Substitutions in a nanobody against a Chromatiaceae RNA helicase

The target was an ATP-dependent RNA helicase from Chromatiaceae, possibly a single domain of it: MRDDSIFDSDPILSRLDPQTIQQRLGTLIRAYLHTRSRIIARVVVRHIDGLCCHPGFHASPEERCVYRRLSREWRVLAELA

The starting nanobody, numbered sequentially along its chain, was: EVQLVESGGGLVQAGGSLRLSCAASGSISSLNLMGWYRQAPGKQRVVVASINSGGSTRYSNSVKGRFTISRDNAKNTVYLQMNSLKPEDTAVYYCWLVVGFGRIYWGQGTQVTVSS

Predicted complex (target, then binder):
């Protein structure tokens, strides 16, 4: 079994409503555009995944596909040296 | 929908220069980040340079002083001026763009080959 510990839900994120997660995600993306921080990119991934796993997040299959693609793309960005 | 169109790659002798261009077609958010990464055969992808919409630049240590990134915001185009090229710079160079809503666009890549 591969170690997926970096994708574990954040206890704070699971306790927030989806709109709050989306607002934080927007703030984090803007911060990345200024800082280019890999740490911020990793936090972006956690927020995308936390949103997609959130029971209150109601999205169509197409929207969920977009978010999963976005998560994969931000993982690439977080890993760039 | 955004498309990235890269140009300017090619074959050049060591010590020479090349200028890469990458134009983003379509509508993009005013807040964005454009840049270049490269990948040589058998090596990991590495960021070469980036420039945000406010003009702030960042370079990898291996290219600092030799490469200059710039942008033309009216054309949504990023440029990479590559001087004093070395065989170690041989790679496929990819343009990328991050827009304000978090969507990421990747170019198809342009080959740069530096012969000794």

All structures and binding outcomes here were computed, not measured.

The first design combined L33K in CDR1 with S56A in CDR2. It showed far poorer predicted binding than the starting nanobody, which served as the reference, and had no reliable placement on the target. Binder Leu33 had rested against target Tyr32, Leu33 and Arg36, while binder Ser56 had hydrogen-bonded to that same arginine. Lysine probably brought an unwelcome positive charge near Arg36, and alanine lacks serine's hydroxyl.

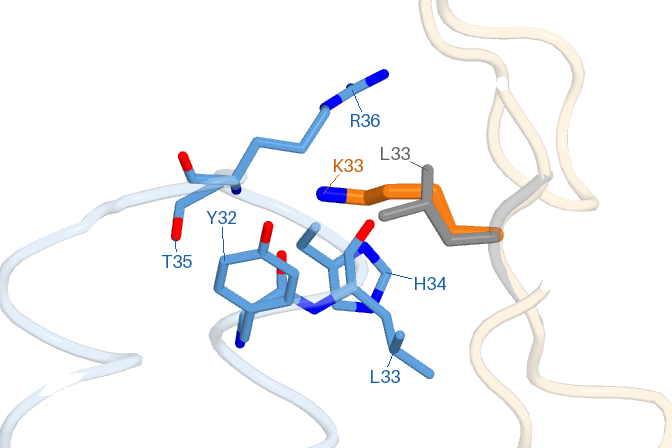
L33K laid onto the reference pose near target Tyr32, Leu33 and Arg36, with the old side chain gray, the new one orange and target residues blue. The close-ups each come from a single predicted structure, whose polar contacts are dashed; some don't hold up in repeat predictions, and the text doesn't count them.

With L33F, R58H and I104V, modelled binding worsened sharply, and no dependable complex emerged. Phenylalanine kept binder position 33 hydrophobic but may have been too bulky. In CDR2, Arg58 had hydrogen-bonded to the backbone of target Thr35, and in CDR3, Ile104 had lain against target Glu73, Trp74 and Leu77. With all three altered, no single cause could be assigned.

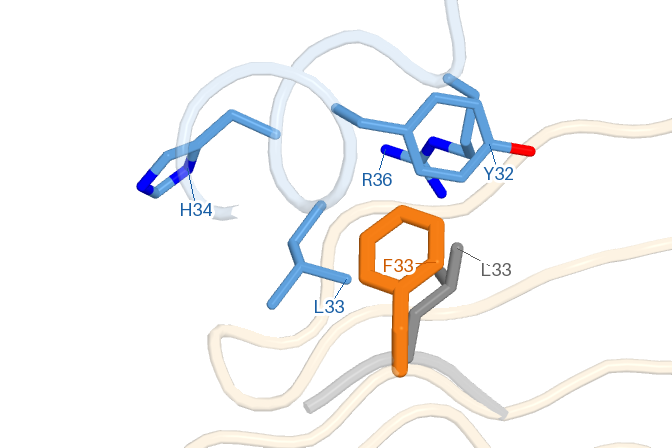
L33F overlaid on the reference pose beside target Tyr32, Leu33 and Arg36.

The L33G, G100D and I104A variant was predicted to engage the target much less strongly than the reference did, with no credible binding position. Glycine and alanine stripped nonpolar surface from binder positions 33 and 104, plausibly leaving gaps against target Tyr32 and Trp74. The binder's Gly100, in CDR3, had only grazed target Ile29 and Leu33.

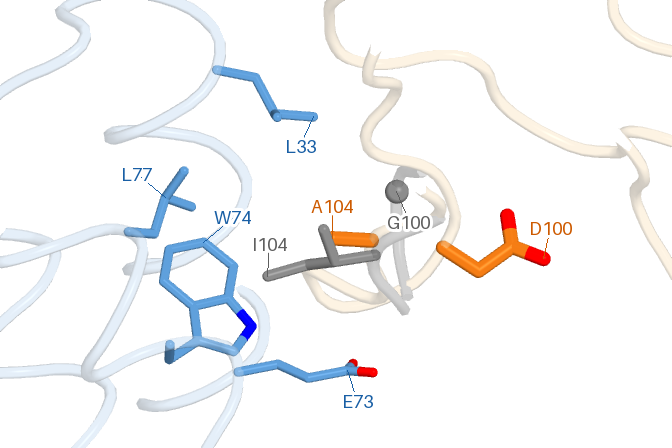
I104A and G100D overlaid on the reference pose, with target Leu33, Glu73, Trp74 and Leu77.

Next came G54E and R58K, both in CDR2. The predicted grip was tighter than before, and this design became the reference. Binder Arg58 had held its positive charge close to target Arg36. Lys58 still leaned on Arg36 without that close approach of like charges, which may have eased repulsion. Glu54 brushed target His34, where glycine had made no lasting contact. The gain came despite lost hydrogen bonds from binder position 58 to target Thr35 and from binder Ser50 to Arg36.

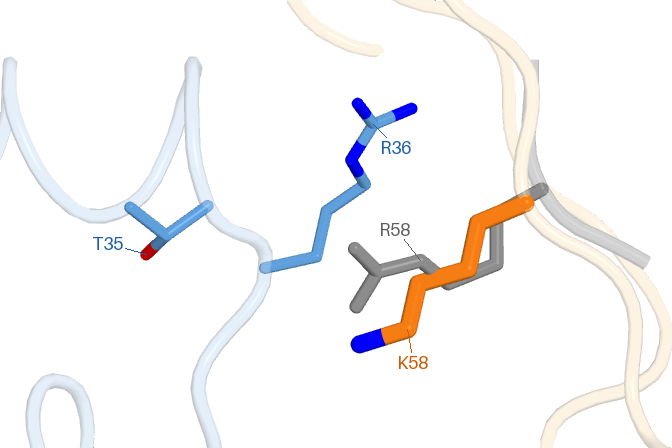
R58K beside target Thr35 and Arg36.

When L33P and E54R were tried, binding dropped steeply, per the model, and the nanobody's placement became uncertain. Proline constrains the backbone and probably could not reproduce binder Leu33's fit against target Tyr32 and Arg36. Arginine also reversed the charge at binder position 54, near target His34.

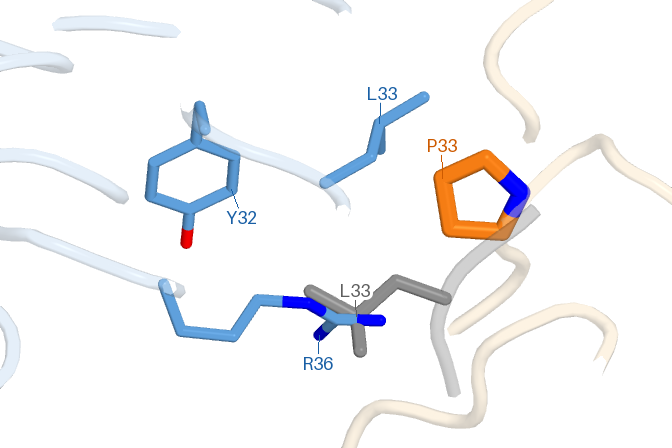
L33P with target Tyr32, Leu33 and Arg36.

The W96K and G102W variant, altered only in CDR3, showed far poorer predicted binding and no trustworthy pose. Binder Trp96 had covered target Leu77, a nonpolar partner ill suited to lysine. Binder Gly102 had made a backbone hydrogen bond to target Trp74, and a large side chain there may have obstructed that close approach.

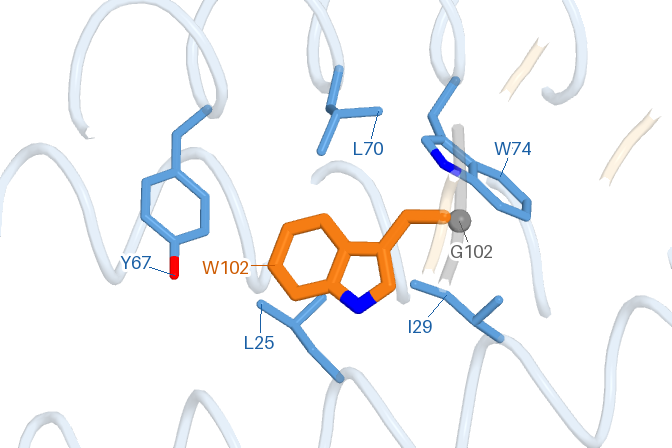
G102W among target Ile29, Leu70 and Trp74.

Computed binding with L33Y, S50D and S56L worsened greatly, leaving no well-defined complex. All three binder positions bordered target Arg36. Aspartate at 50 might in principle have paired with it, but tyrosine added bulk at 33 and leucine removed the hydroxyl at 56, either of which could have outweighed any attraction.

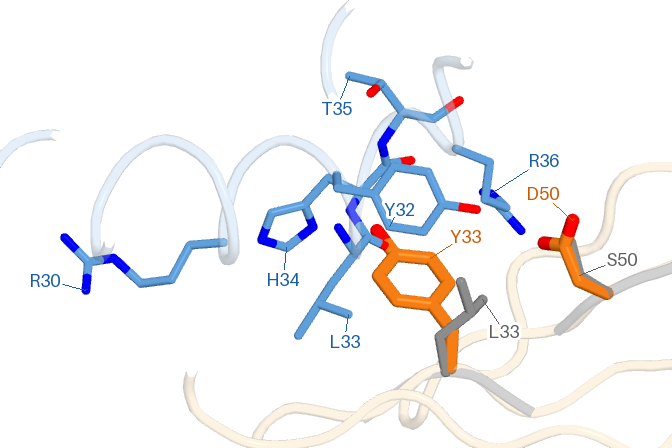
L33Y and S50D overlaid on the reference pose near target Tyr32, Leu33 and Arg36.

A design carrying S50A, N52I and S56E in CDR2 was predicted to engage the target far less strongly than the reference, and could not be placed reliably. Binder Asn52 had hydrogen-bonded to the backbone of target Leu33, which an isoleucine side chain cannot do. Glutamate at 56 offered target Arg36 an opposite charge, but may have been too long to stand in for serine.

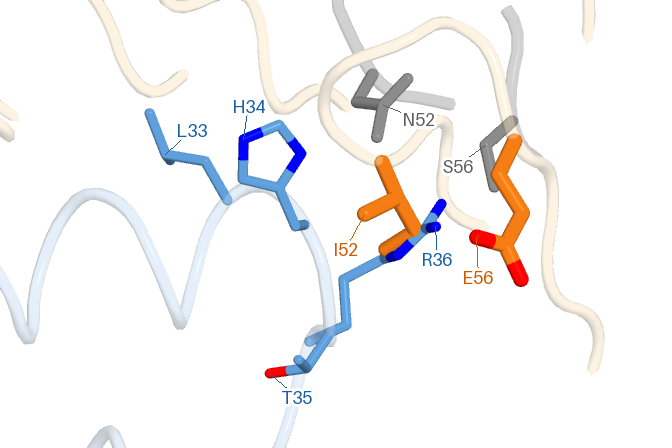
N52I and S56E overlaid on the reference pose near target Leu33 and Arg36.

With F101I and R103I in CDR3, the predicted grip was about as tight as before, so the reference stayed. Binder position 101 skimmed target Ile29 with either side chain. Ile103 removed a positive charge near target Arg69 but made only faint contact with Leu70, while binder Val98 gained contact with target Leu77. Neither substituted position seemed to carry much of this interface.

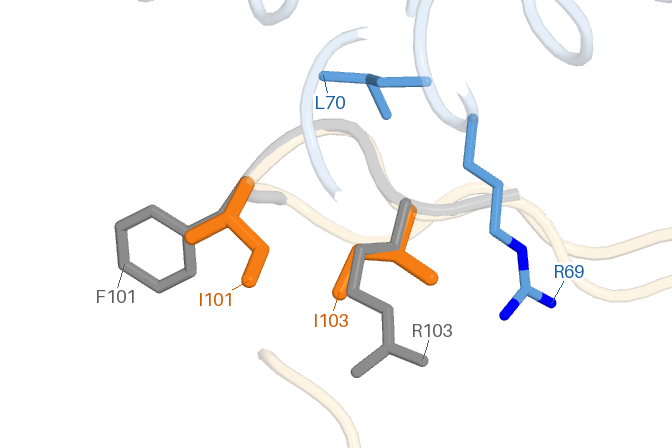
R103I and F101I with target Arg69 and Leu70.

S50W and N52Q were tried next, and binding fell heavily, per the model, with no convincing pose. Tryptophan put a large ring where binder Ser50 had just reached target Arg36, and probably crowded it. Glutamine kept the amide of binder Asn52, but its extra carbon may have misaligned the hydrogen bond to target Leu33.

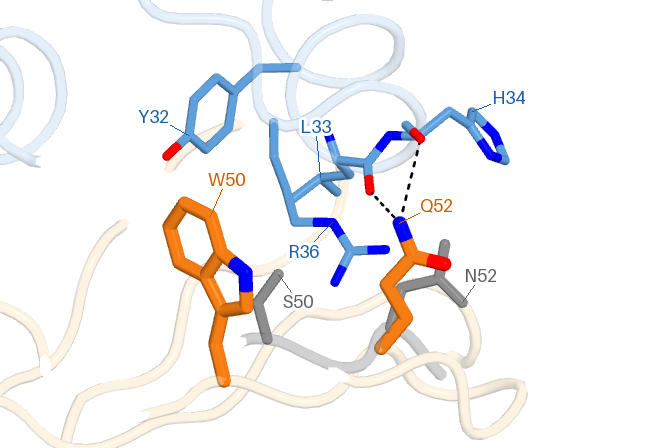
N52Q and S50W near target Tyr32, Leu33 and Arg36.

The variant with L31I in CDR1 and V99L and I104V in CDR3 showed better predicted binding and became the reference. Binder Val104 kept its predecessor's contacts with target Glu73, Trp74 and Leu77 and added a backbone hydrogen bond to Glu73. Ile31 gave up leucine's contacts with target Arg30 and Leu33, and Leu99 made no lasting contact.

Elsewhere, binder Asn32, Asn52 and Lys58 settled against target Leu33, Arg36 and Thr35, respectively, and binder Arg103 formed a salt bridge with Glu73. Binder Val98 lost touch with target Trp74, and Trp106 with Leu77. This suggested a small reseating of the loops, attributable to no one substitution.

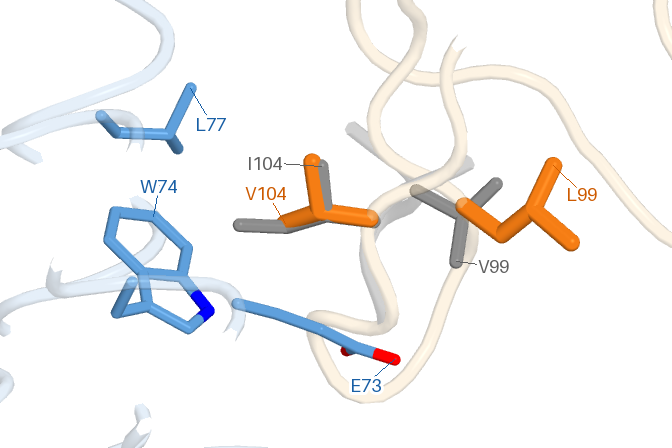
I104V and V99L with target Glu73, Trp74 and Leu77.

With N52L, T57Y and K58P in CDR2, expected binding worsened markedly, and no pose was dependable. Leucine could not supply binder Asn52's side-chain hydrogen bond. Proline replaced a lysine that lay along target Thr35 and Arg36, and may have distorted the strand. Binder Thr57 had only brushed Arg36.

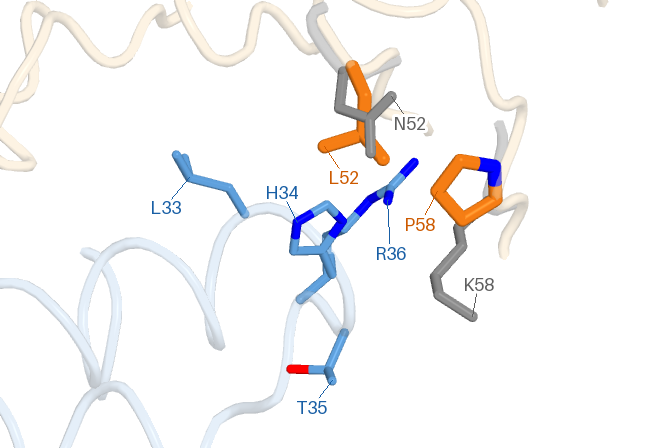
N52L and K58P overlaid on the reference pose near target Leu33, Thr35 and Arg36.

The L33Y, K58E and R103E variant was predicted to engage the target much less strongly than the reference, again without a settled position. The new glutamates might have complemented target Arg36 and Arg69, but binder Arg103 had been paired with target Glu73, which glutamate would be expected to repel. Tyrosine at binder position 33 may also have been too large.

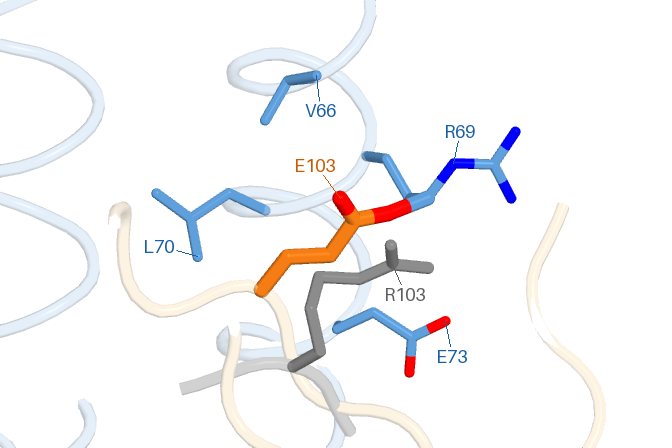
R103E near target Arg69, Leu70 and Glu73.

With N52Y, G102M and R103Y, the modelled grip was far looser than before and the placement unreliable. The substitutions removed the binder's amide at 52, added bulk at 102 beside target Trp74, and took away the charge that paired with target Glu73. Since an earlier design had tolerated losing Arg103, the first two were the likelier causes.

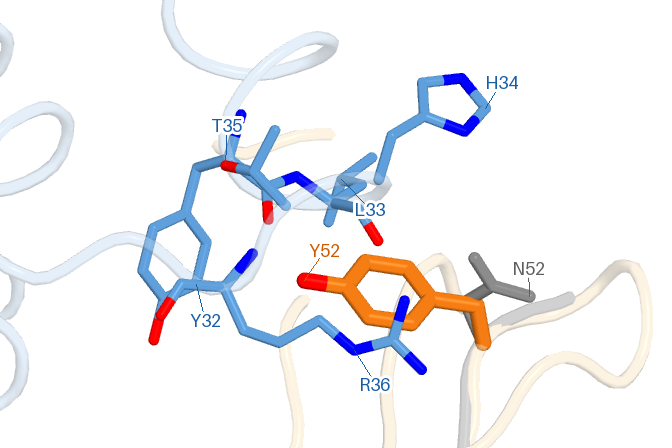
N52Y overlaid on the reference pose near target Tyr32, Leu33 and Arg36.

When I51L in CDR2 was tried with G100D and V104I in CDR3, binding rose, per the model, and the design became the reference. The restored binder Ile104 kept the backbone hydrogen bond to target Glu73 and the same neighbors, so that bond did not require valine. Leu51 only grazed target Arg36, and Asp100 made no lasting contact. Framework Trp106 gained contact with target Leu77 and Leu80, while it and binder Arg103 stopped pressing against Glu73, though the salt bridge remained. Better hydrophobic burial may have helped, but the substituted residues' own contacts did not explain the gain.

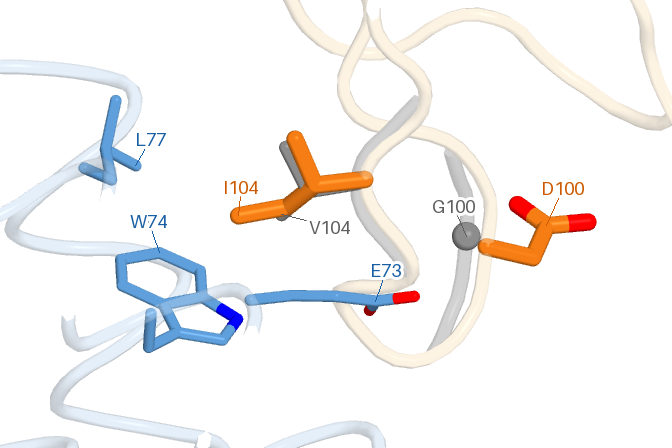
V104I and G100D with target Glu73, Trp74 and Leu77.

The S56Y, F101I and G102D variant showed far poorer predicted binding, and the nanobody adopted a different pose. The binder's hydrogen bonds from position 56 to target Arg36 and from 102 to Trp74 disappeared. Instead, Ile101 and Asp102 lay against target Arg42, and Asp102 made a salt bridge and a backbone hydrogen bond with target Arg46. These contacts apparently could not replace the original ones.

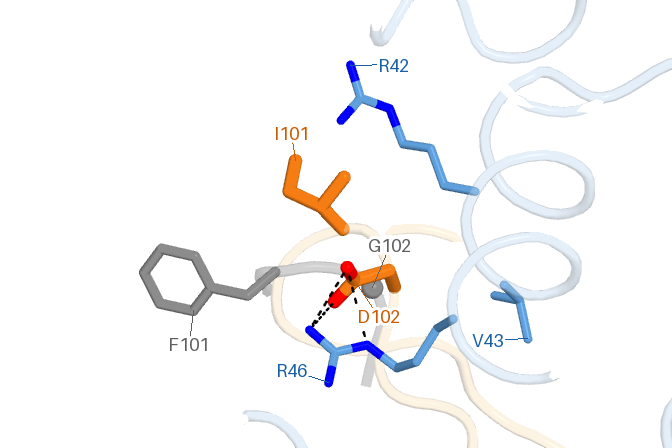
G102D and F101I near target Arg42 and Arg46, with the reference binder laid onto the new pose.

The best design overall carried L31I, I51L, G54E, R58K, V99L and G100D, with position 104 back at isoleucine. It was predicted to bind far better than the start, through a confidently modelled interface. Its sequence was: EVQLVESGGGLVQAGGSLRLSCAASGSISSINLMGWYRQAPGKQRVVVASLNSEGSTKYSNSVKGRFTISRDNAKNTVYLQMNSLKPEDTAVYYCWLVLDFGRIYWGQGTQVTVSS

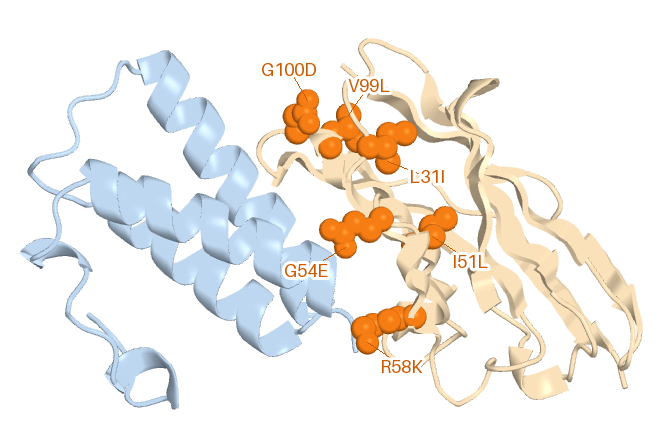
The final complex, with the target pale blue, the binder pale orange and side chains that differ from the start as orange spheres.

The predictions favored a binder that held two regions of this target, although every design changed several residues, so individual preferences remain inferences. Around target Tyr32, Leu33 and Arg36, they favored a medium-sized aliphatic leucine at binder position 33 and compact hydrogen-bonding side chains at Ser50, Asn52 and Ser56. Lysine at 58, together with glutamate at 54, was preferred to the original arginine and glycine.

Along target Glu73 to Leu80, they favored nonpolar cover from binder Trp96, isoleucine or valine at 104, and framework Tyr37, Val47 and Trp106. Gly102 allowed a backbone hydrogen bond to target Trp74, while binder Arg45 and Arg103 paired with target Glu79 and Glu73. Binder positions 31, 51 and 99 to 101 offered room for variation. The changes to avoid were replacing binder Leu33, Trp96 or Gly102 and putting bulky or nonpolar residues at 50, 52 and 56. Adding acids near the target's arginines did not rescue designs that disturbed these positions.